# Mutating a nanobody against RraB

The target was ribonuclease E inhibitor RraB from Rhodobacterales, possibly a single domain of it.

Target sequence: MSWDYEFQKNVTAVTLKELRDSGDLATGAQVTLDLEFLPTDTADADACAKALRTFGYEVEIHEDGMIAASIGNVPLTLEGVWQQEERATKIALDRGYEPDGWGFWEP

Starting nanobody, numbered sequentially along the chain: QVQLQESGGGLVQPGGSLRLSCAASGSISRKPIMGWYRQAPGKQREPVAISFISGVTLYAEPVKGRFTISRDNAQNKVYLQMNSLKPEDTAVYYCWLHGGVRSSSSWGQGTQVTVSS

Predicted complex (target, then binder):
Amino acid sequence: MSWDYEFQKNVTAVTLKELRDSGDLATGAQVTLDLEFLPTDTADADACAKALRTFGYEVEIHEDGMIAASIGNVPLTLEGVWQQEERATKIALDRGYEPDGWGFWEP
Amino acid sequence: QVQLQESGGGLVQPGGSLRLSCAASGSISRKPIMGWYRQAPGKQREPVAISFISGVTLYAEPVKGRFTISRDNAQNKVYLQMNSLKPEDTAVYYCWLHGGVRSSSSWGQGTQVTVSS
Repeated sequence: MSWDYEFQKNVTAVTLKELRDSGDLATGAQVTLDLEFLPTDTADADACAKALRTFGYEVEIHEDGMIAASIGNVPLTLEGVWQQEERATKIALDRGYEPDGWGFWEP
Repeated sequence: QVQLQESGGGLVQPGGSLRLSCAASGSISRKPIMGWYRQAPGKQREPVAISFISGVTLYAEPVKGRFTISRDNAQNKVYLQMNSLKPEDTAVYYCWLHGGVRSSSSWGQGTQVTVSS
């Protein structure tokens, strides 16, 4: 069974549109993006964290098993967010982790 | 510290219908995204339907036209009306809530849906 990247991208697209429509963010903002991943029964936390760090993410393995991957200077656009979300999701799925959404914070 | 409680699962024949309910309680953000995911034995968890506070909804392709998500924002409840059920819809269905882009998600314990003759 393959992961439904198109659905994931659509959720991101609507999320960003809703943020802009509500006035919560200025167009053109660059942010630190936090990507969250939950373990499956095949999870390999050290392998996942190592792979994500190799691609430039700052990685924290939480006591509940969640992995958080952070990367700065991300344009808050569908293209900017999805580039990071898709890459990190592929890495995580290969190591037994499933995406669990994302957040951001401004510098 | 969001608690999600699902109900409405069960055994149904192909072509039948079920309605799932999920009540959210605890420290819920002002504009939560709510929805349903499912997981069949030996398979990855997959999305089913997502409802945004604005009323926008997204459906996974296998369920479009058969499933309808709705929500009661005042009571922080979300529902999934499942019609024309097929054996491939057999899975544990999980309620899901995301508090916003600066919040993590919450998951229910799941409710079993079995579609079999």

All structures and effects described here came from computational prediction, and none was confirmed by experiment.

## Candidate 1

H98Y replaced a CDR3 histidine that grazed target D100 and W102. With this mutation introduced, the predicted verdict for binding was impairment, and the starting design remained the incumbent. Tyrosine packed against target W102 and hydrogen-bonded to its backbone, so the new contacts did not explain the loss.

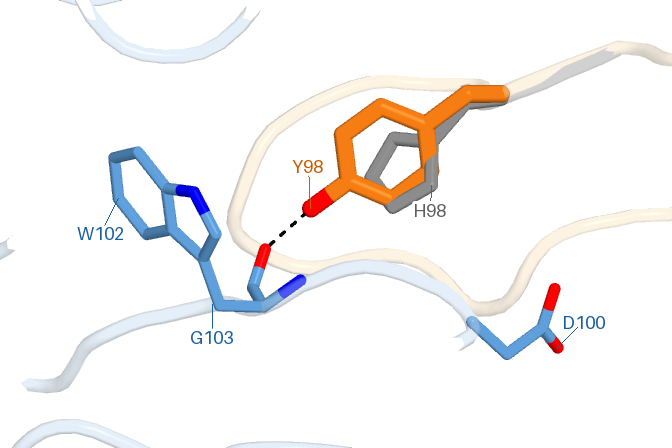
H98Y near target D100, W102 and G103, with the old side chain gray, the new one orange and target residues blue. Each close-up shows one of several predicted models, with close polar atoms joined by dashes; the text goes by what most predictions agree on, which may be fewer bonds.

## Candidate 2

L58G, V101H and S105G altered three sites. In CDR2, L58 covered target F7, N10, V11 and V14. In CDR3, V101 packed against target L19, W102 and F104, and S105 hydrogen-bonded to target D100. As a result of these mutations, predicted affinity fell sharply, and no reliable pose emerged. The glycines probably sacrificed packing and a hydrogen bond, though no single cause was isolated.

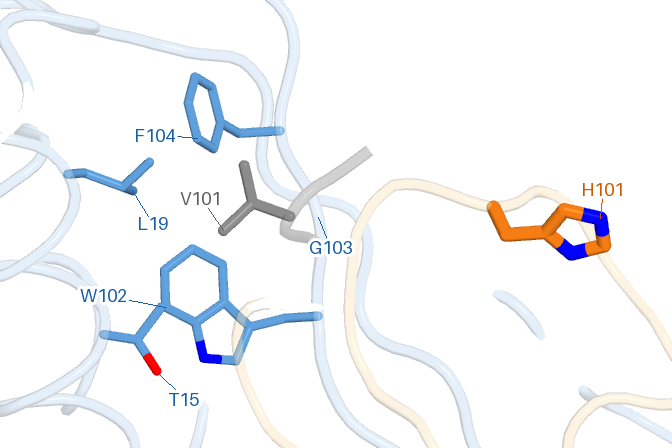
V101H, superimposed on the earlier pose, near target L19, W102 and F104.

## Candidate 3

I33L changed a CDR1 residue that brushed target T15, L58F enlarged the leucine on the target helix, and S105T branched the partner of target D100. The trio was evaluated for binding, and the computed call was strongly unfavorable. The nanobody could not be placed with confidence, leaving the reason unknown.

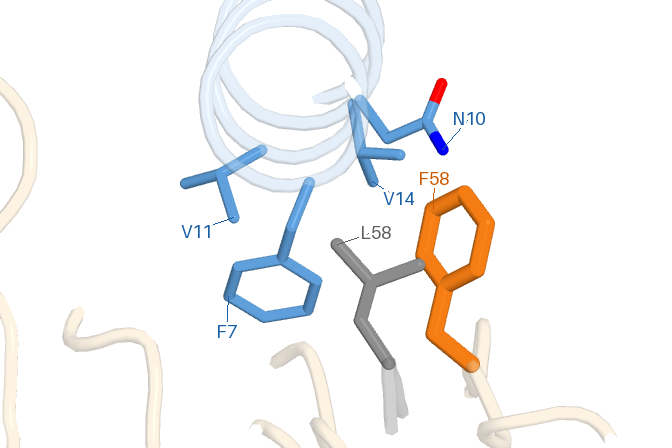
L58F near target F7, N10, V11 and V14.

## Candidate 4

F52Y and S54D lay in CDR2, where F52 rested on target V11, V14, T15 and E18, and S54 hydrogen-bonded to target E18. The pair seemed to leave predicted affinity much lower. Tyrosine gained hydrogen bonds to target T15 and the V11 backbone, but aspartate put a negative charge beside target E18. Repulsion plausibly contributed, as might the cost of stripping water from the tyrosine hydroxyl.

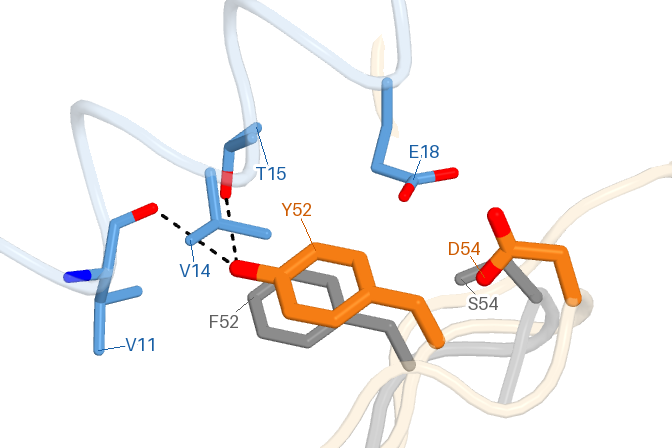
F52Y and S54D near target V11, V14, T15 and E18.

## Candidate 5

Y59L in CDR2 and S104P in CDR3 replaced residues that only skimmed target F7 and E36, respectively. The prediction: a worse binder. Both contacts stayed marginal, and binder A60 gained packing on target F7, which offered no explanation for the decline.

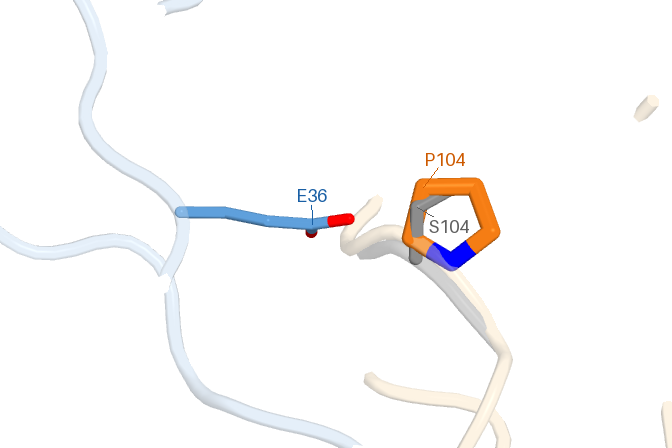
S104P near target E36.

## Candidate 6

I50F enlarged a CDR2 residue on target F7. V101N made a polar residue of the valine that touched target L19, W102 and F104 and bonded through its backbone to target G103 and F104. With both introduced, the predicted verdict was essentially no change, and the incumbent stayed. Phenylalanine also reached target V11, whereas asparagine kept only the F104 contacts. Gains and losses may have cancelled.

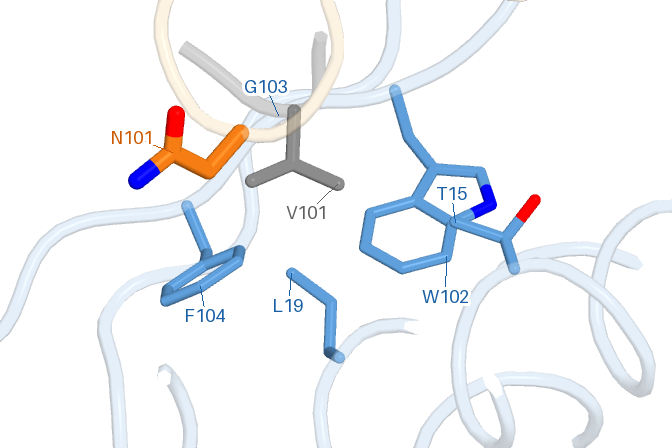
V101N near target L19, W102, G103 and F104.

## Candidate 7

Y59V and W96H shrank two aromatics, the first barely reaching target F7 and the second, at the base of CDR3, barely reaching target D100. As a result, predicted affinity increased, and this candidate became the incumbent. H96 hydrogen-bonded to target D100, and framework W107 packed against the same residue. A compact polar ring may have suited the carboxylate, although Y59V could also have contributed.

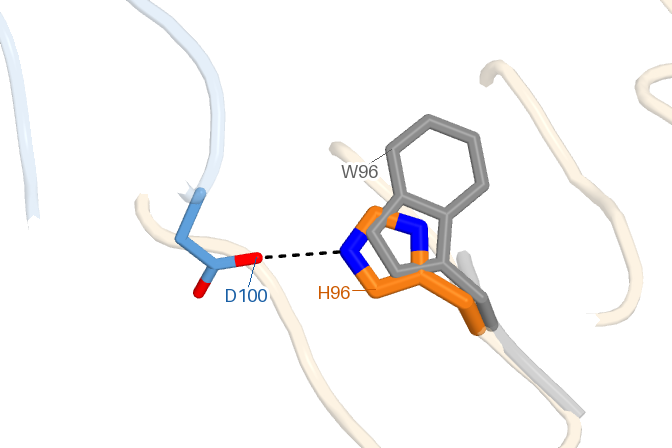
W96H near target D100.

## Candidate 8

L58T, V101L and R102K changed the leucine on the target helix, the valine on target L19 and F104, and a CDR3 arginine lying against target W105. On evaluation, the computed call for binding was strongly unfavorable. No dependable pose was found. Threonine would offer less hydrophobic surface than leucine, but any of the three could have been responsible.

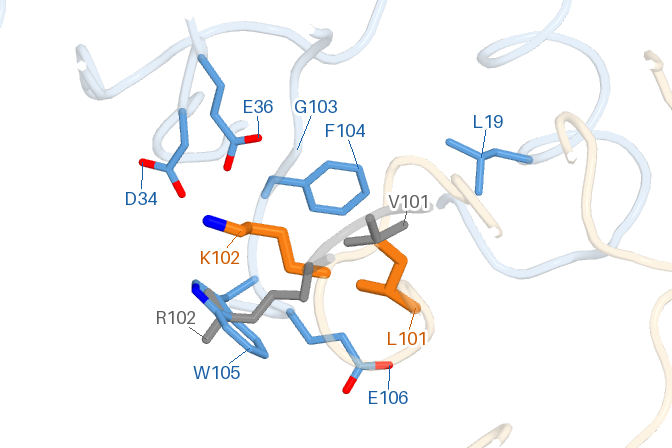
V101L and R102K near target L19, F104, W105 and E106.

## Candidate 9

F52Y and S54R revisited the phenylalanine on the target helix and the serine bonded to target E18. They appeared to leave predicted affinity far lower. Arginine formed a salt bridge with target E18 and touched target D21 and S22, while tyrosine repeated its hydrogen bonds. Since opposite charges at position 54 both fared badly, suspicion fell on the shared F52Y or on losing the small serine. Binder V56 lost target V14 both times.

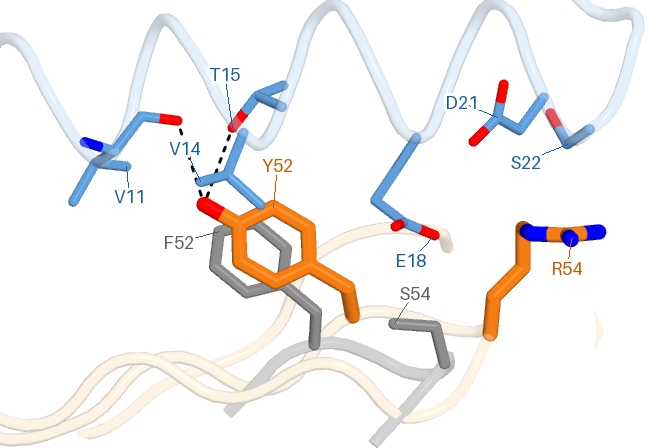
F52Y and S54R near target V11, T15, E18, D21 and S22.

## Candidate 10

H98Y, G100A and S103P reshaped CDR3. H98 grazed target D100 through W102, G100 grazed target W102, and S103 had no consistent partner. The prediction: a better binder, and all three were carried into the new incumbent.

Y98 packed on target G101 and W102 and bonded to the W102 backbone. A100 packed on target W102 and took over from binder V101 in bonding to the target F104 backbone, while P103 lay against target G103, F104 and W105. Alanine and proline restrict backbone motion and may have settled the loop. H98Y alone had been unfavorable, so its value apparently depended on context.

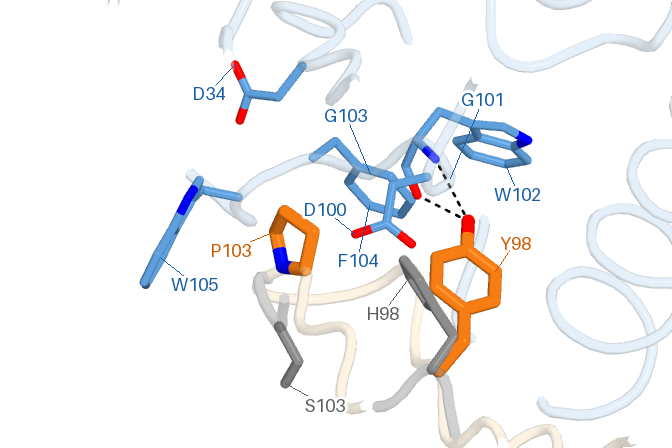
H98Y and S103P near target G101, W102, G103, F104 and W105.

## Candidate 11

F52I and L58Y replaced the two broadest contacts with the target helix, and S105R replaced a hydrogen bond donor to target D100. With these introduced, the predicted verdict was severe impairment. No trustworthy pose remained. Changing two well-packed residues while crowding a serine site may have been too disruptive.

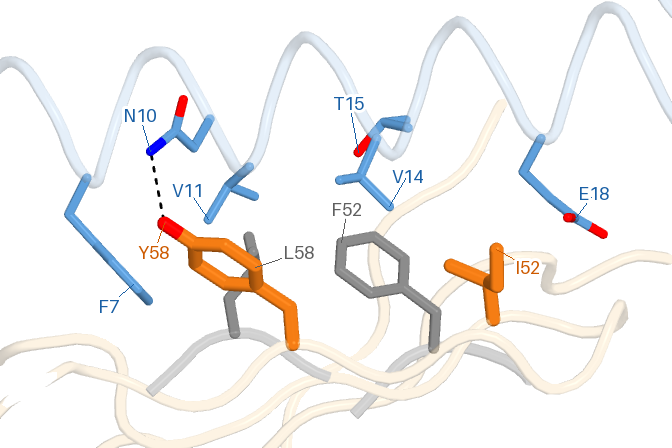
L58Y and F52I near target F7, V11, V14 and E18.

## Candidate 12

G99Q replaced a CDR3 glycine that brushed target W102. A100G removed the methyl group from the alanine that packed on target W102 and bonded to the F104 backbone. As a result, predicted affinity dropped steeply. Q99 found no stable partner, G100 made only glancing contacts, and binder R102 left the target F104 backbone for salt bridges with target D34 and E60. The loop had apparently shifted, perhaps because glycine loosened it.

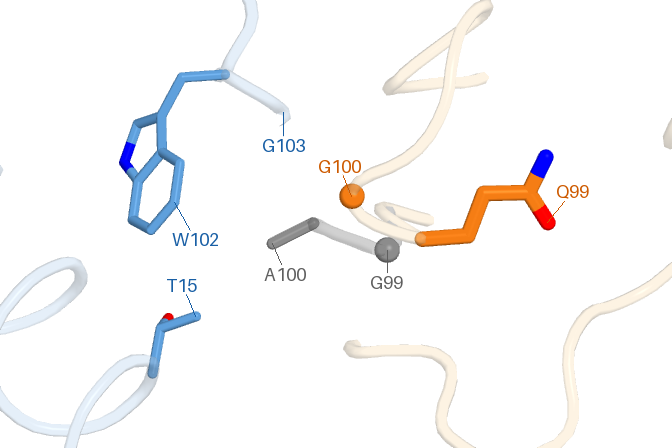
A100G and G99Q near target T15, W102 and G103.

## Candidate 13

G99Q alone changed the glycine at the fringe of target W102. It was evaluated for binding, and the computed call was favorable, making this the incumbent. Glutamine still scarcely touched the target, but binder V101 gained packing on target L19, suggesting an indirect effect through loop shape. The comparison also implicated A100G in the preceding loss.

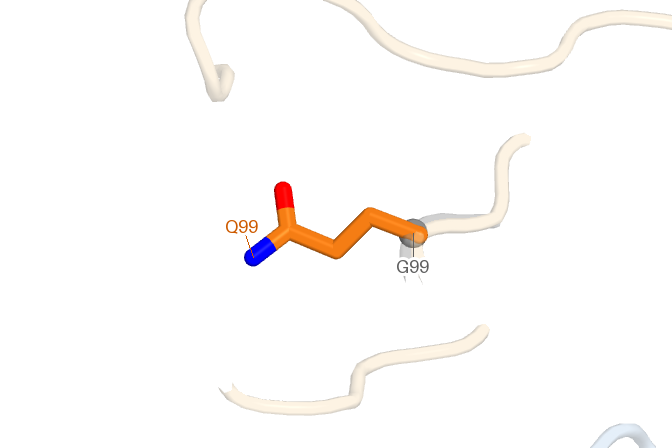
G99Q, with no target residue close enough to be drawn.

## Candidate 14

V56F and L58F enlarged two CDR2 residues, the first on target V14 and the second on target F7, N10, V11 and V14. It seemed that they left predicted affinity lower. Neither ring packed on any new residue, and binder F52 lost target T15. The added bulk may have displaced the loop.

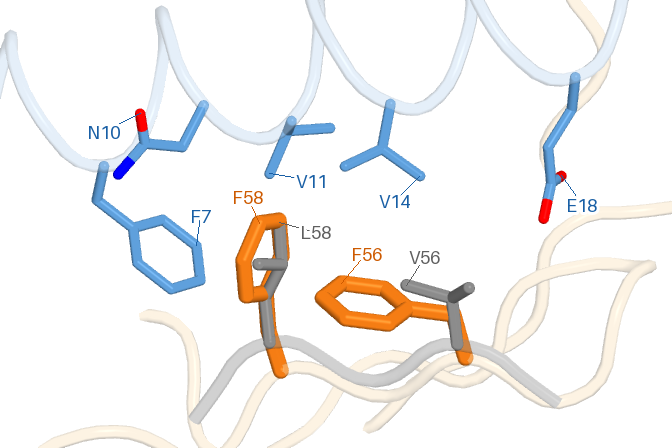
L58F and V56F near target F7, N10, V11 and V14.

## Candidate 15

V56Q, R102L and P103Q replaced the valine on target V14, the arginine engaging target F104, W105 and E106, and the proline on target G103 through W105. The prediction: a much worse binder. Q56 kept its contact and Q103 hydrogen-bonded to target E36 and the G103 backbone, but L102 had no lasting partner. Losing the arginine's salt bridge and the proline's constraint probably outweighed the new bonds.

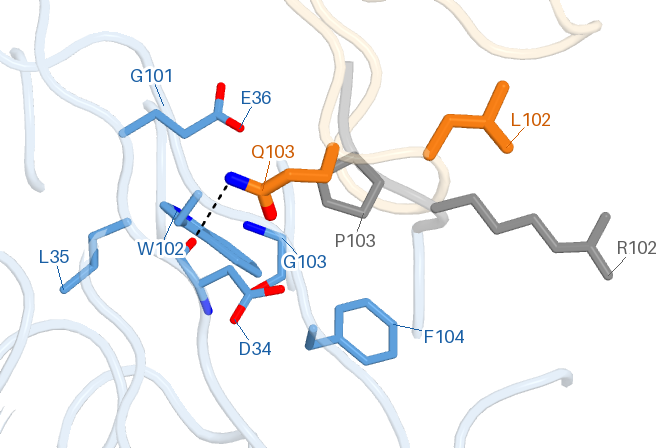
P103Q and R102L near target D34, E36, W102 and G103.

## Candidate 16

P103N replaced the same proline, and S105D replaced the serine bonded to target D100. With both introduced, the predicted verdict was heavy impairment. N103 bonded to target E36 and the G103 backbone but gave up packing on target F104 and W105. D105 sat near the acidic target residues E36 and D100, making repulsion a likely contributor.

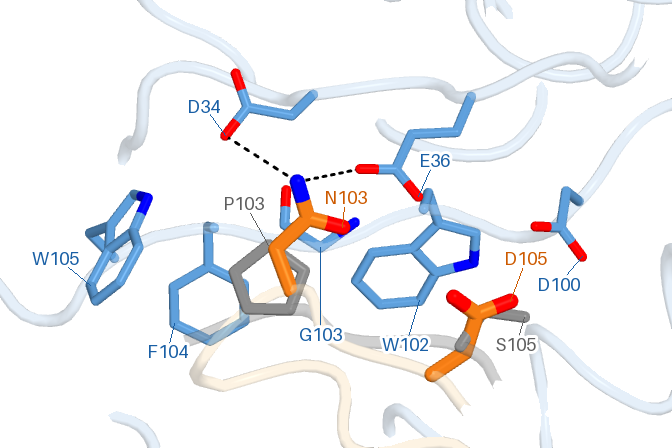
P103N and S105D near target E36, D100, G103 and W105.

## Candidate 17

Y98S removed the ring that packed on target G101 and W102. As a result, predicted affinity decreased greatly. Serine made no persistent contact, and binder V101, R102 and P103 lost target L19, E106 and F104, respectively. In this version of CDR3, tyrosine appeared to brace the wider loop.

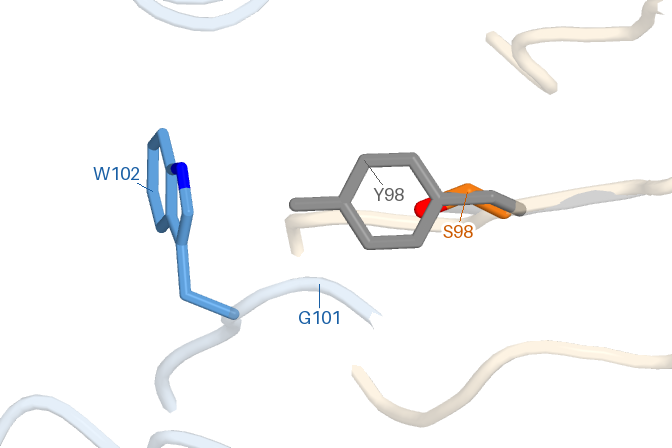
Y98S near target G101 and W102.

## Candidate 18

A100R put a long, charged side chain in place of the alanine on target W102. Evaluation gave a strongly unfavorable prediction for binding. Arginine added hydrogen bonds to target T15 and the W102 backbone, yet binder I33, V101 and R102 lost target T15, L19 and E106, respectively. Together with A100G, this suggested room for a methyl group but not for a long chain.

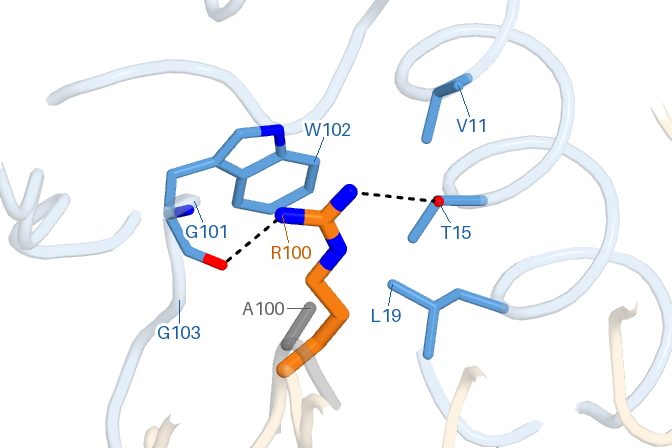
A100R near target T15, L19 and W102.

## Candidate 19

I50W enlarged the isoleucine resting on target F7. It appeared to leave predicted affinity much lower. Tryptophan touched target F7 and V11, as phenylalanine had in the neutral double mutant. The contacts did not account for the loss, although the larger ring may have fitted poorly.

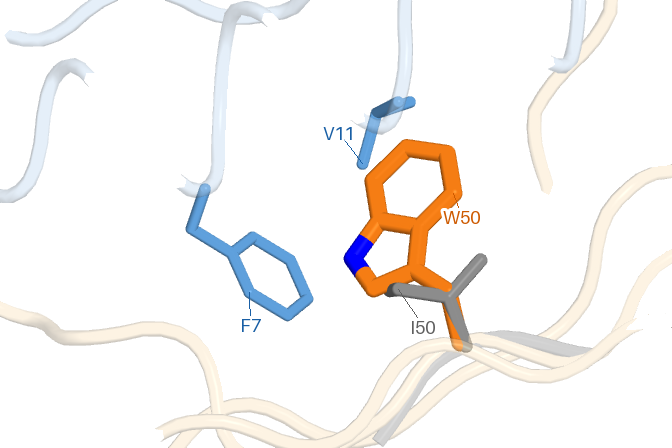
I50W near target F7 and V11.

## The final design and what RraB favored

Candidate 13 was the best overall, carrying Y59V, W96H, H98Y, G99Q, G100A and S103P. It had a confidently modelled interface and was predicted to bind far better than the starting nanobody.

Final sequence: QVQLQESGGGLVQPGGSLRLSCAASGSISRKPIMGWYRQAPGKQREPVAISFISGVTLVAEPVKGRFTISRDNAQNKVYLQMNSLKPEDTAVYYCHLYQAVRPSSSWGQGTQVTVSS

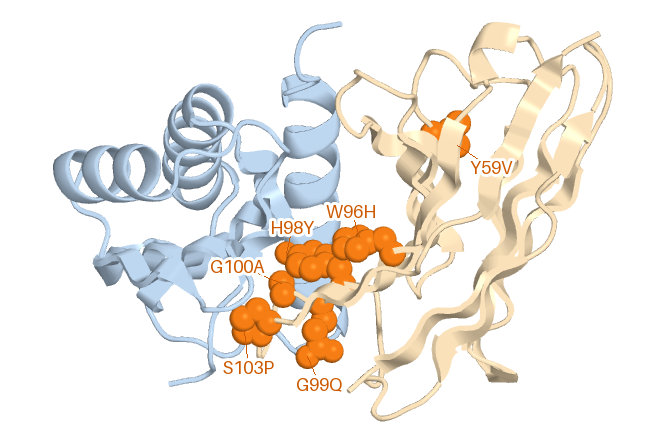
The final complex, with the target pale blue, the binder pale orange and side chains differing from the start as orange spheres.

Against the target helix from F7 to E18, the predictions favored keeping the binder's hydrophobic I50, F52, V56 and L58, with a small hydrogen bond donor at 54. Along target G101 to E106, they favored tyrosine at binder position 98, alanine at 100, valine at 101, arginine at 102 and proline at 103, supported indirectly by glutamine at 99. Binder S105 and W107 supplied neutral donors to target D100, while K31 and R45 paired with target D24 and E98.

The predictions disfavored candidates with acidic side chains near target E18 or D100, tryptophan at binder position 50, a small residue at 98, or glycine or arginine at 100. Extra hydrogen bonds often accompanied lower predicted affinity, so preserving the fit of both loops appeared to matter more than adding contacts.